User: How does a nanobody grip a site made largely of loops, where greasy side chains mingle with charged ones and backbone groups need hydrogen-bond partners? The target is a bacterial DUF192 domain-containing protein.

Target sequence: MFKTMVVARLQKNNAVISDHVIQADTFGKRLKGLIGYKQLPPNHSILIKPCKSIHTFFMRFPIDVLFLSDQNDVIAMYKALQPYRITATVRKACAVLETNAGVIITHQISLRDQLRFEI

Starting nanobody: QVQLVESGGGLVQAGGSLRLSCAASGLTLSLYLLGWFRQAPGKEREFVAAISWGGETGYADSVKGRFTISRDNSKNTQYLQMNSLKPEDTAVYYCAAVRPYYYYSSEESAYWGQGTQVTVSS

Modelled complex:
């Protein structure tokens, strides 16, 4: 099955923060599919849109979480969010990007940074 | 409308046991991920236990082996059996019903109960 590859870049330095963005509108049970992994596959991320809150129930690894405005500005984030957590509702969020833990630190992602999604 | 109501809290001596219940109305608990959280005064709410719609369970390290989460689908109720209680288990305990993974708009990830106090005296 052919999948369309979407890349996420950090606008401020053009860094690729994910080269395989999975759009969650087609993966309603994606957490079950991660059974047996200690992380997302390398450079993978999950984009959930629309979304203002997430949870990590029954995940087996921590993740980095970026809440995005309608302009893809980072308006809230969680570093290494552990399994069995529920985030606050970010009222102005339009989407959430979930990545492996460490991506925020590695790329020095800060509030108000902007992301760009490219095919 | 959706309502989660906890019961079974109270005062208990260290080493004792309590069984918390969380009865739901306005939703079918068997379709949700279920959990318990707790909050002690001056502390952030912390995870205690969870059970999936398929029966898989998870526990915080601090309660593993002492607490057991379960559900009774015929009564639309989940339970937390708390054994070997310690003073550090003193907290308000909240039940939660956590949405399946589909997010659609501005909805909350979870429904919460109002909480029940558990106090463990030494």

Reply: It has to cover the nonpolar surface while satisfying the polar groups it buries. At the start, CDR1, CDR2 and the framework cover target F57, F58, Y84 and I86, while CDR3 lies along target K52 to H55. Numbering is sequential along each chain, with no antibody scheme. All structures and binding effects here are computed and would need experiments to confirm them.

User: Would the nanobody mutation Y102→R make predicted binding weaker or stronger?

Reply: Stronger, most likely, so it becomes the best design so far. This CDR3 tyrosine rests only on target G28. Arginine forms a salt bridge with target E98, packs against I35 and H55, and hydrogen-bonds to the H55 backbone, while its own backbone pairs with L31 and H55. A long, positively tipped side chain seems to anchor the loop.

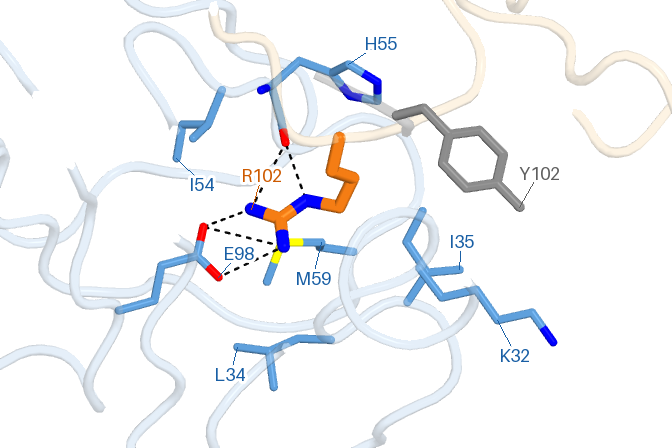
Y102→R near target I35, H55 and E98, with the old binder laid onto the new pose, the old side chain gray, the new one orange and target residues blue. Dashes in these pictures mark polar contacts in a single prediction; the text counts only contacts that most of the models share.

User: With R102 kept, would L33→T + E56→F be expected to compromise the hold on the target?

Reply: Yes, it likely would, so both are dropped. In CDR1, threonine still meets target F57 and F58, but offers those rings less nonpolar surface than leucine. In CDR2, phenylalanine only grazes F58, where glutamate packs against it. Either could be responsible.

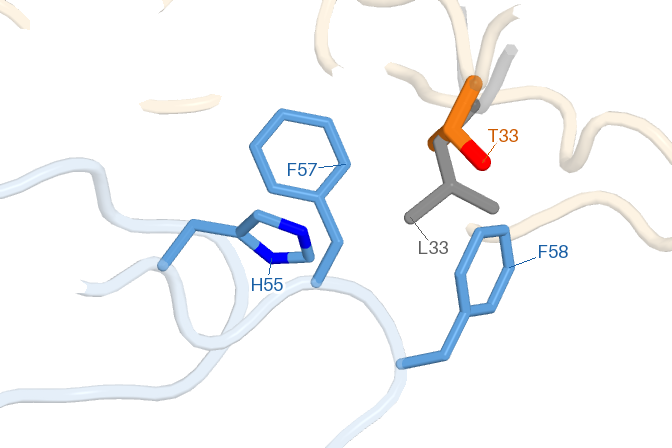
L33→T beside target H55, F57 and F58.

User: Relative to the best design so far, would Y101→F + Y104→S be expected to raise or lower binding?

Reply: Raise it, most likely, and both are carried forward. F101 keeps the tyrosine's contact with target L31 and adds F27, a greasy pair that plausibly suits a ring without a hydroxyl. Position 104 pairs with target K52 and S53 through its backbone, which serine does too. The two contributions can't be separated.

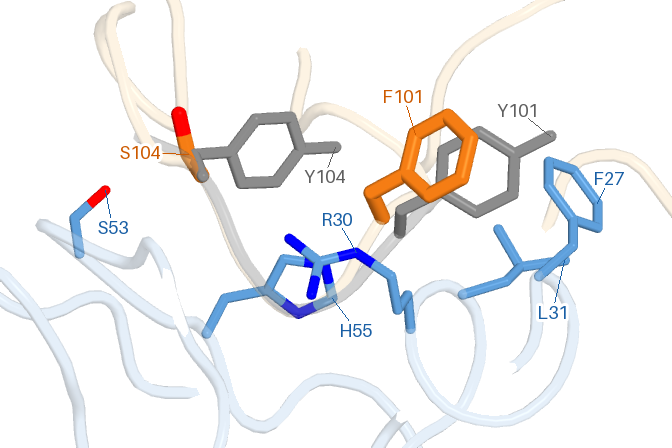
Y101→F + Y104→S with target F27, R30, L31, S53 and H55.

User: Is the L33→D + A50→L variant predicted to bind more weakly or more strongly than that design?

Reply: More weakly, by prediction, and neither mutation is kept. Aspartate loses leucine's contact with target F58 and puts a charge against F57, which is probably costly. In CDR2, the bulkier L50 keeps target F57 and F58 but loses alanine's contact with Y84.

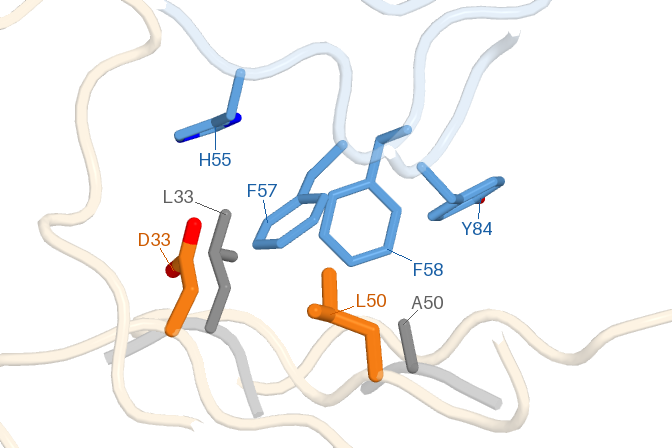
L33→D + A50→L near target F57, F58 and Y84.

User: Is E56→R + R99→D + S105→V predicted to loosen the grip?

Reply: No; it would probably tighten, making this the best design so far. Each position keeps its partner: R56 lies against target F58, D99 makes a backbone hydrogen bond to H55, and V105 rests on P50, a natural match for a nonpolar side chain. Nearby, binder R102 and Y103 gain backbone pairing with target R30, though F101 and S109 lose hydrogen bonds to H55 and S53, respectively. The loop may settle better, but no single mutation can be credited.

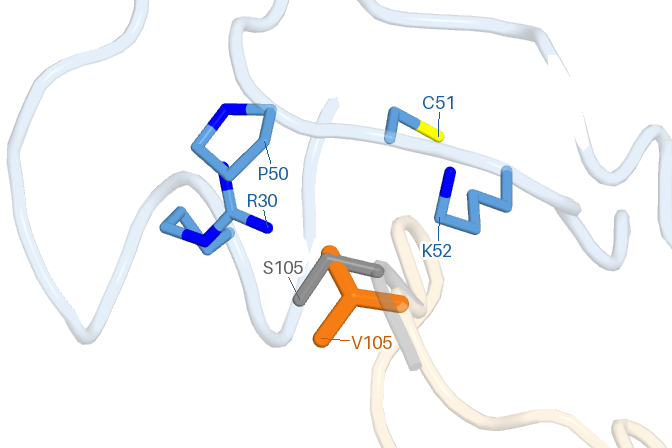
S105→V beside target R30, P50, C51 and K52.

User: From there, should S109→Y raise or lower predicted binding?

Reply: Lower it, most likely, so serine stays. This CDR3 serine only skims the target, whereas tyrosine packs against target S53, I54, H55 and I86 and hydrogen-bonds to the H55 backbone. However, binder R102 stops packing on L31, and binder Y103 and E107 lose backbone hydrogen bonds to R30 and T89. The ring seems to gain its contacts at the expense of the rest of the loop.

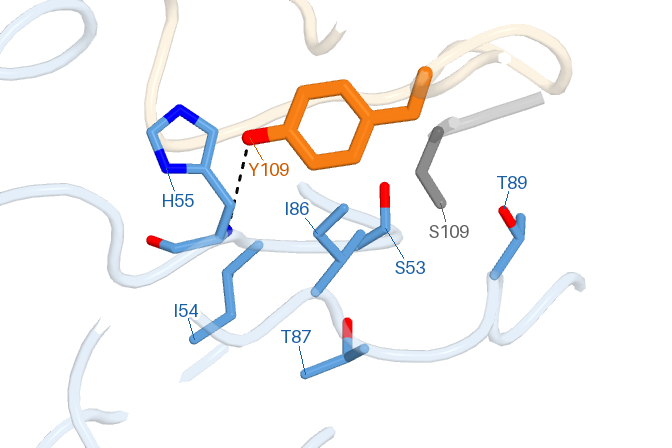
S109→Y among target S53, I54, H55, I86 and T89.

User: Would R102→L + V105→T + S106→Y be expected to come out weaker or stronger?

Reply: Much weaker in the prediction, so it is set aside. Leucine touches target G33 and I35 but gives up the E98 salt bridge and arginine's hydrogen bonds. T105 hardly reaches target P50, and Y106 only brushes K52, where serine brushes T89. Losing the arginine is the likeliest cause, though it isn't isolated here.

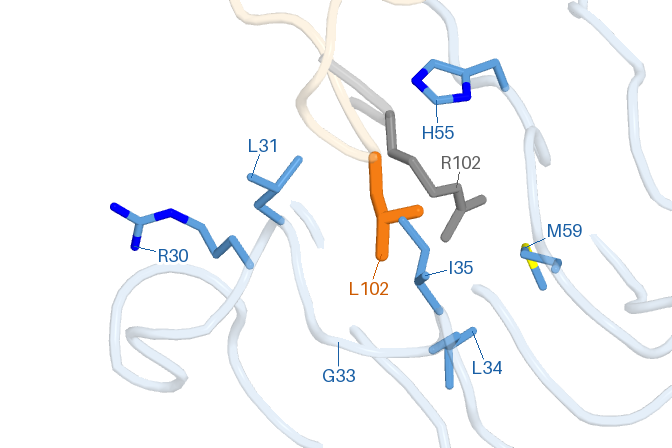
R102→L near target L31, G33, I35 and H55.

User: Would S52→T + F101→Y + Y103→P undermine the modelled hold?

Reply: Yes, probably severely, and none is kept. Binder Y103 packs against target R30, G33, I48, C51, I54, V96 and E98, hydrogen-bonding to E98 and pairing with the R30 backbone. Proline, with no aromatic ring or backbone NH, retains only packing on R30 and I48, making it the main suspect. Y101 also loses target R30, while T52 meets F58 as serine does.

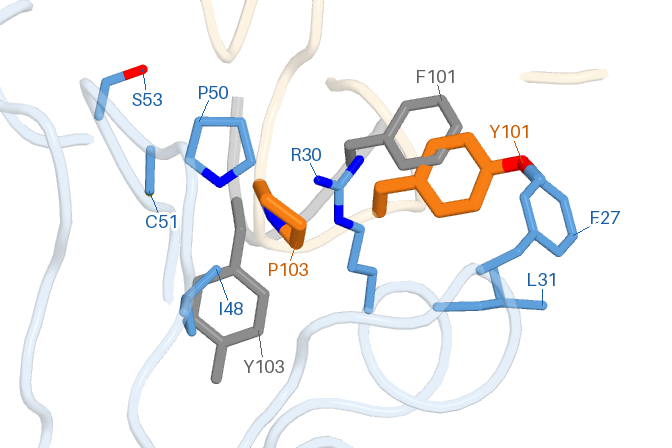
Y103→P + F101→Y near target F27, R30, L31 and I48.

User: Which way would L33→W + S109→A be expected to move binding?

Reply: Down, most likely, leaving the best design so far unchanged. Tryptophan keeps target F57 and F58 and adds I35 and H55, and A109 gains a backbone hydrogen bond to T89. But binder P100 loses its backbone hydrogen bond to H55. The larger ring may crowd that region, although the alanine could also contribute.

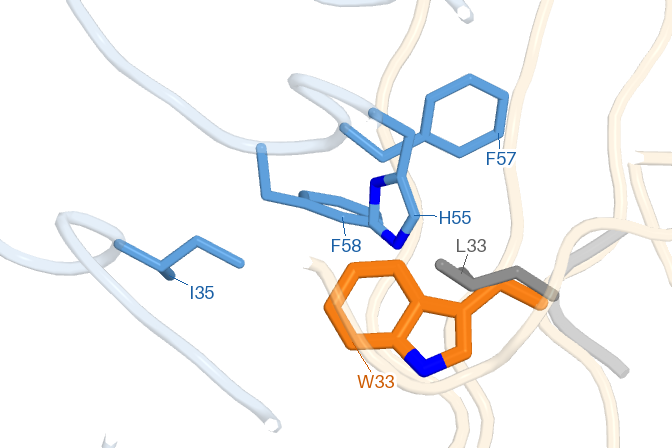
L33→W with target I35, H55, F57 and F58.

User: Would a design with S104→K alone be expected to bind more weakly or more strongly?

Reply: More weakly, the prediction says, so S104 remains. Backbone pairing with target K52 and S53 survives, while binder Y103 loses contact with V96. The contacts explain little, though a positive charge near target K52 may be unfavorable.

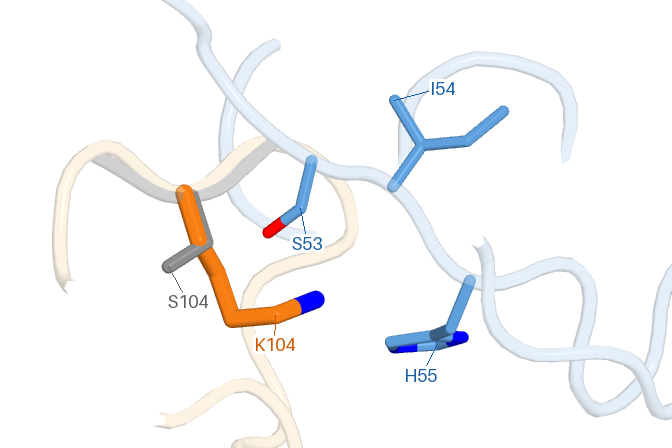
S104→K beside target S53, I54 and H55.

User: Would A50→V + F101→W + R102→K be expected to put the hold at risk?

Reply: Yes, it is predicted to be far weaker and is discarded. No reliable binding arrangement emerges, so the new contacts are unknown. Valine and tryptophan add bulk where alanine meets target F57 and Y84 and phenylalanine meets F27, R30 and L31. Lysine keeps the charge but lacks arginine's broad hydrogen-bonding tip. Any of these could matter.

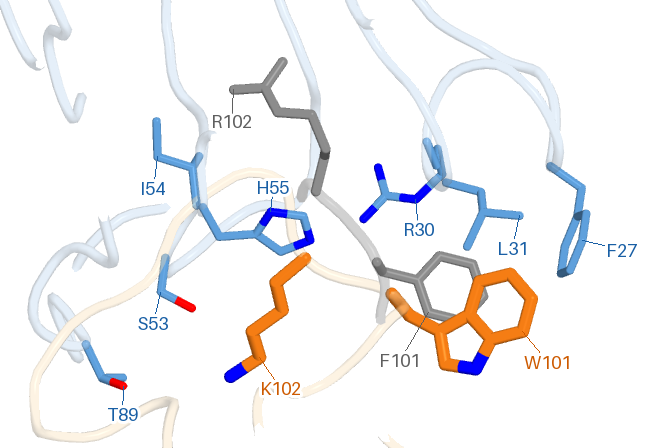
R102→K + F101→W, laid onto the earlier design's pose, near target F27, R30, L31 and H55.

User: Should I51→D + G58→P + P100→G raise computed binding or lower it?

Reply: Lower it sharply, by prediction, with no trustworthy placement on the target, so these are dropped too. Binder I51 and G58 in CDR2 scarcely touch target F58, so a charge and a rigid proline there may instead disturb the nanobody's own fold. Glycine could slacken CDR3 where P100 makes its backbone hydrogen bond to target H55.

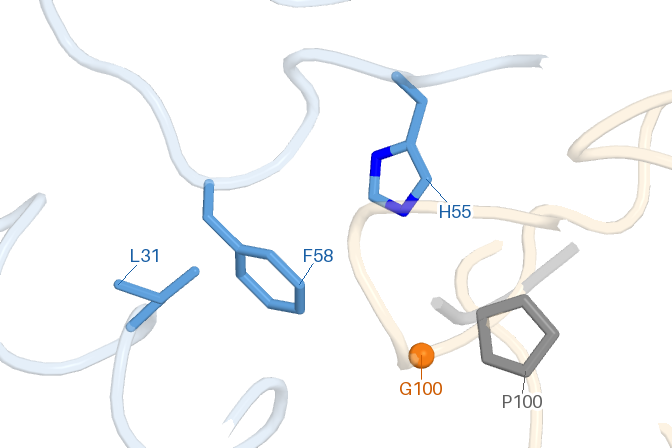
P100→G near target L31, H55 and F58.

User: Is A50→Y + D99→S + R102→N predicted to be weaker or stronger than the best design so far?

Reply: Far weaker, most likely, and it isn't kept. The modelled complex is too uncertain to read contacts from. Asparagine is short and neutral, so it cannot replace the salt bridge to target E98, and tyrosine may not fit alanine's space against F57 and Y84. D99 binds target H55 through backbone, leaving serine's effect unclear.

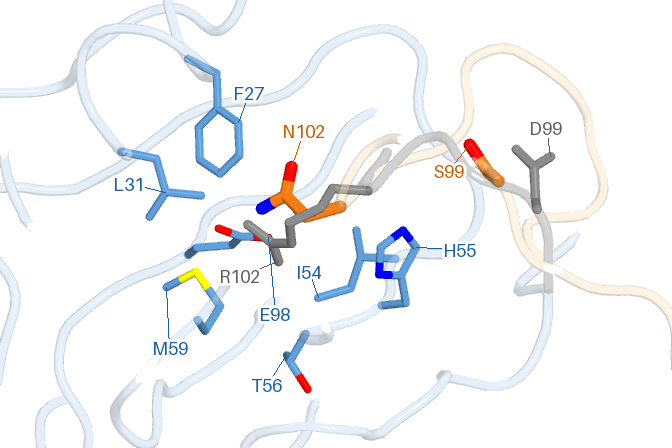
R102→N + D99→S near target L31, H55, M59 and E98.

User: Would D99→R + F101→R + S109→V compromise the modelled grip?

Reply: Yes, the predicted loss is large, so nothing carries forward. Position 99 keeps its backbone hydrogen bond to target H55. R101 makes one as well, but abandons phenylalanine's packing on F27, R30 and L31. V109 presses against target S53, I54 and H55, which serine hardly engages. Meanwhile binder P100 loses its bond to H55, and R102 its backbone pairing with R30 and L31.

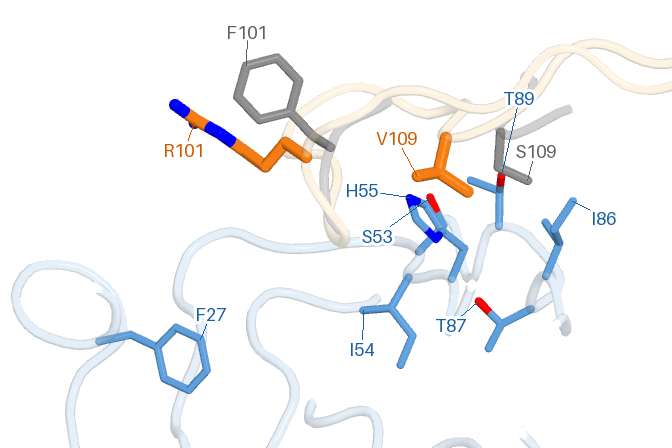
S109→V + F101→R with target F27, S53, I54 and H55.

User: Would R56→G + V98→F + F101→E be expected to raise or lower binding?

Reply: Lower it greatly, most likely, and it is rejected. The model finds no dependable complex, so reasons are tentative. Glycine removes the side chain lying on target F58, phenylalanine may overfill valine's place against H55, F57 and I86, and glutamate brings a charge to the greasy F27 and L31.

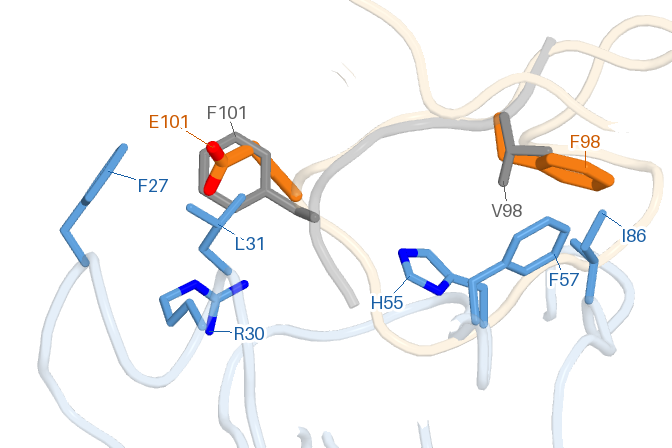
F101→E + V98→F, laid onto the earlier design's pose, near target F27, L31, H55, F57 and I86.

User: Would S109→V by itself make predicted binding weaker or stronger?

Reply: Much weaker, according to the prediction, so serine stays. Valine again packs against target S53, I54 and H55, and again binder P100 loses its bond to H55 and R102 its pairing with R30 and L31. This mutation alone could therefore account for the loss with D99→R + F101→R + S109→V. The larger tyrosine costs less, so size isn't the whole explanation; branching next to the backbone may be especially awkward here.

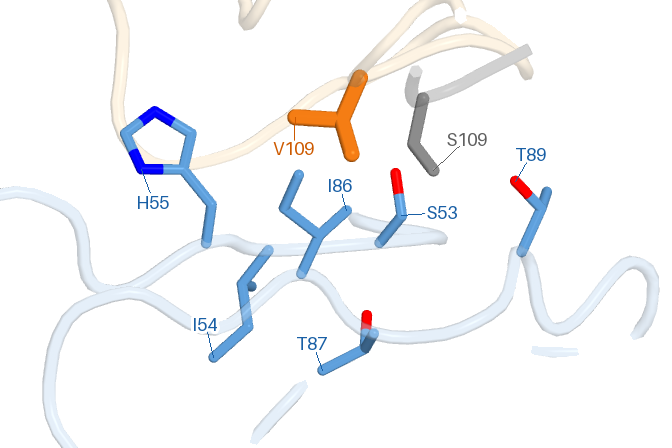
S109→V among target S53, I54, H55, I86 and T89.

User: Which design is best overall, and what does this target want?

Reply: The best carries E56→R + R99→D + Y101→F + Y102→R + Y104→S + S105→V. It is predicted to bind far better than the starting nanobody, with a confidently modelled interface.

Final sequence: QVQLVESGGGLVQAGGSLRLSCAASGLTLSLYLLGWFRQAPGKEREFVAAISWGGRTGYADSVKGRFTISRDNSKNTQYLQMNSLKPEDTAVYYCAAVDPFRYSVSEESAYWGQGTQVTVSS

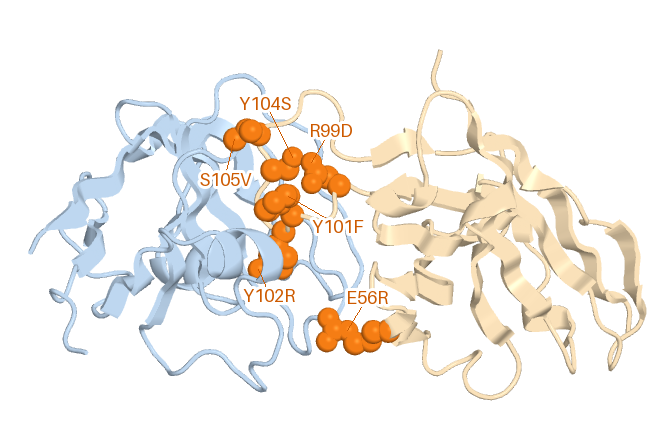
The whole final complex, with the target pale blue, the binder pale orange and side chains that differ from the start as orange spheres.

The predictions favor a CDR3 whose backbone hydrogen-bonds to target R30, L31, K52, S53 and H55. Arginine at binder position 102, reaching target E98, has the clearest support. Around it, they favor phenylalanine at 101 against target F27 and L31, tyrosine at 103 against I48, I54, V96 and E98, serine at 104, and valine at 105 on P50. Modest nonpolar side chains at binder L33, A50 and V98, helped by framework F37, F47 and W112, cover target F57, F58, Y84 and I86.

They disfavor lysine at binder position 104 and valine or tyrosine at 109. Less certainly, because these mutations come in groups, they disfavor replacing R102, P100 or Y103, putting charge at 33 or 101, and adding bulk at 33, 50 or 98. Extra contacts appear not to pay when they cost CDR3 its backbone hydrogen bonds.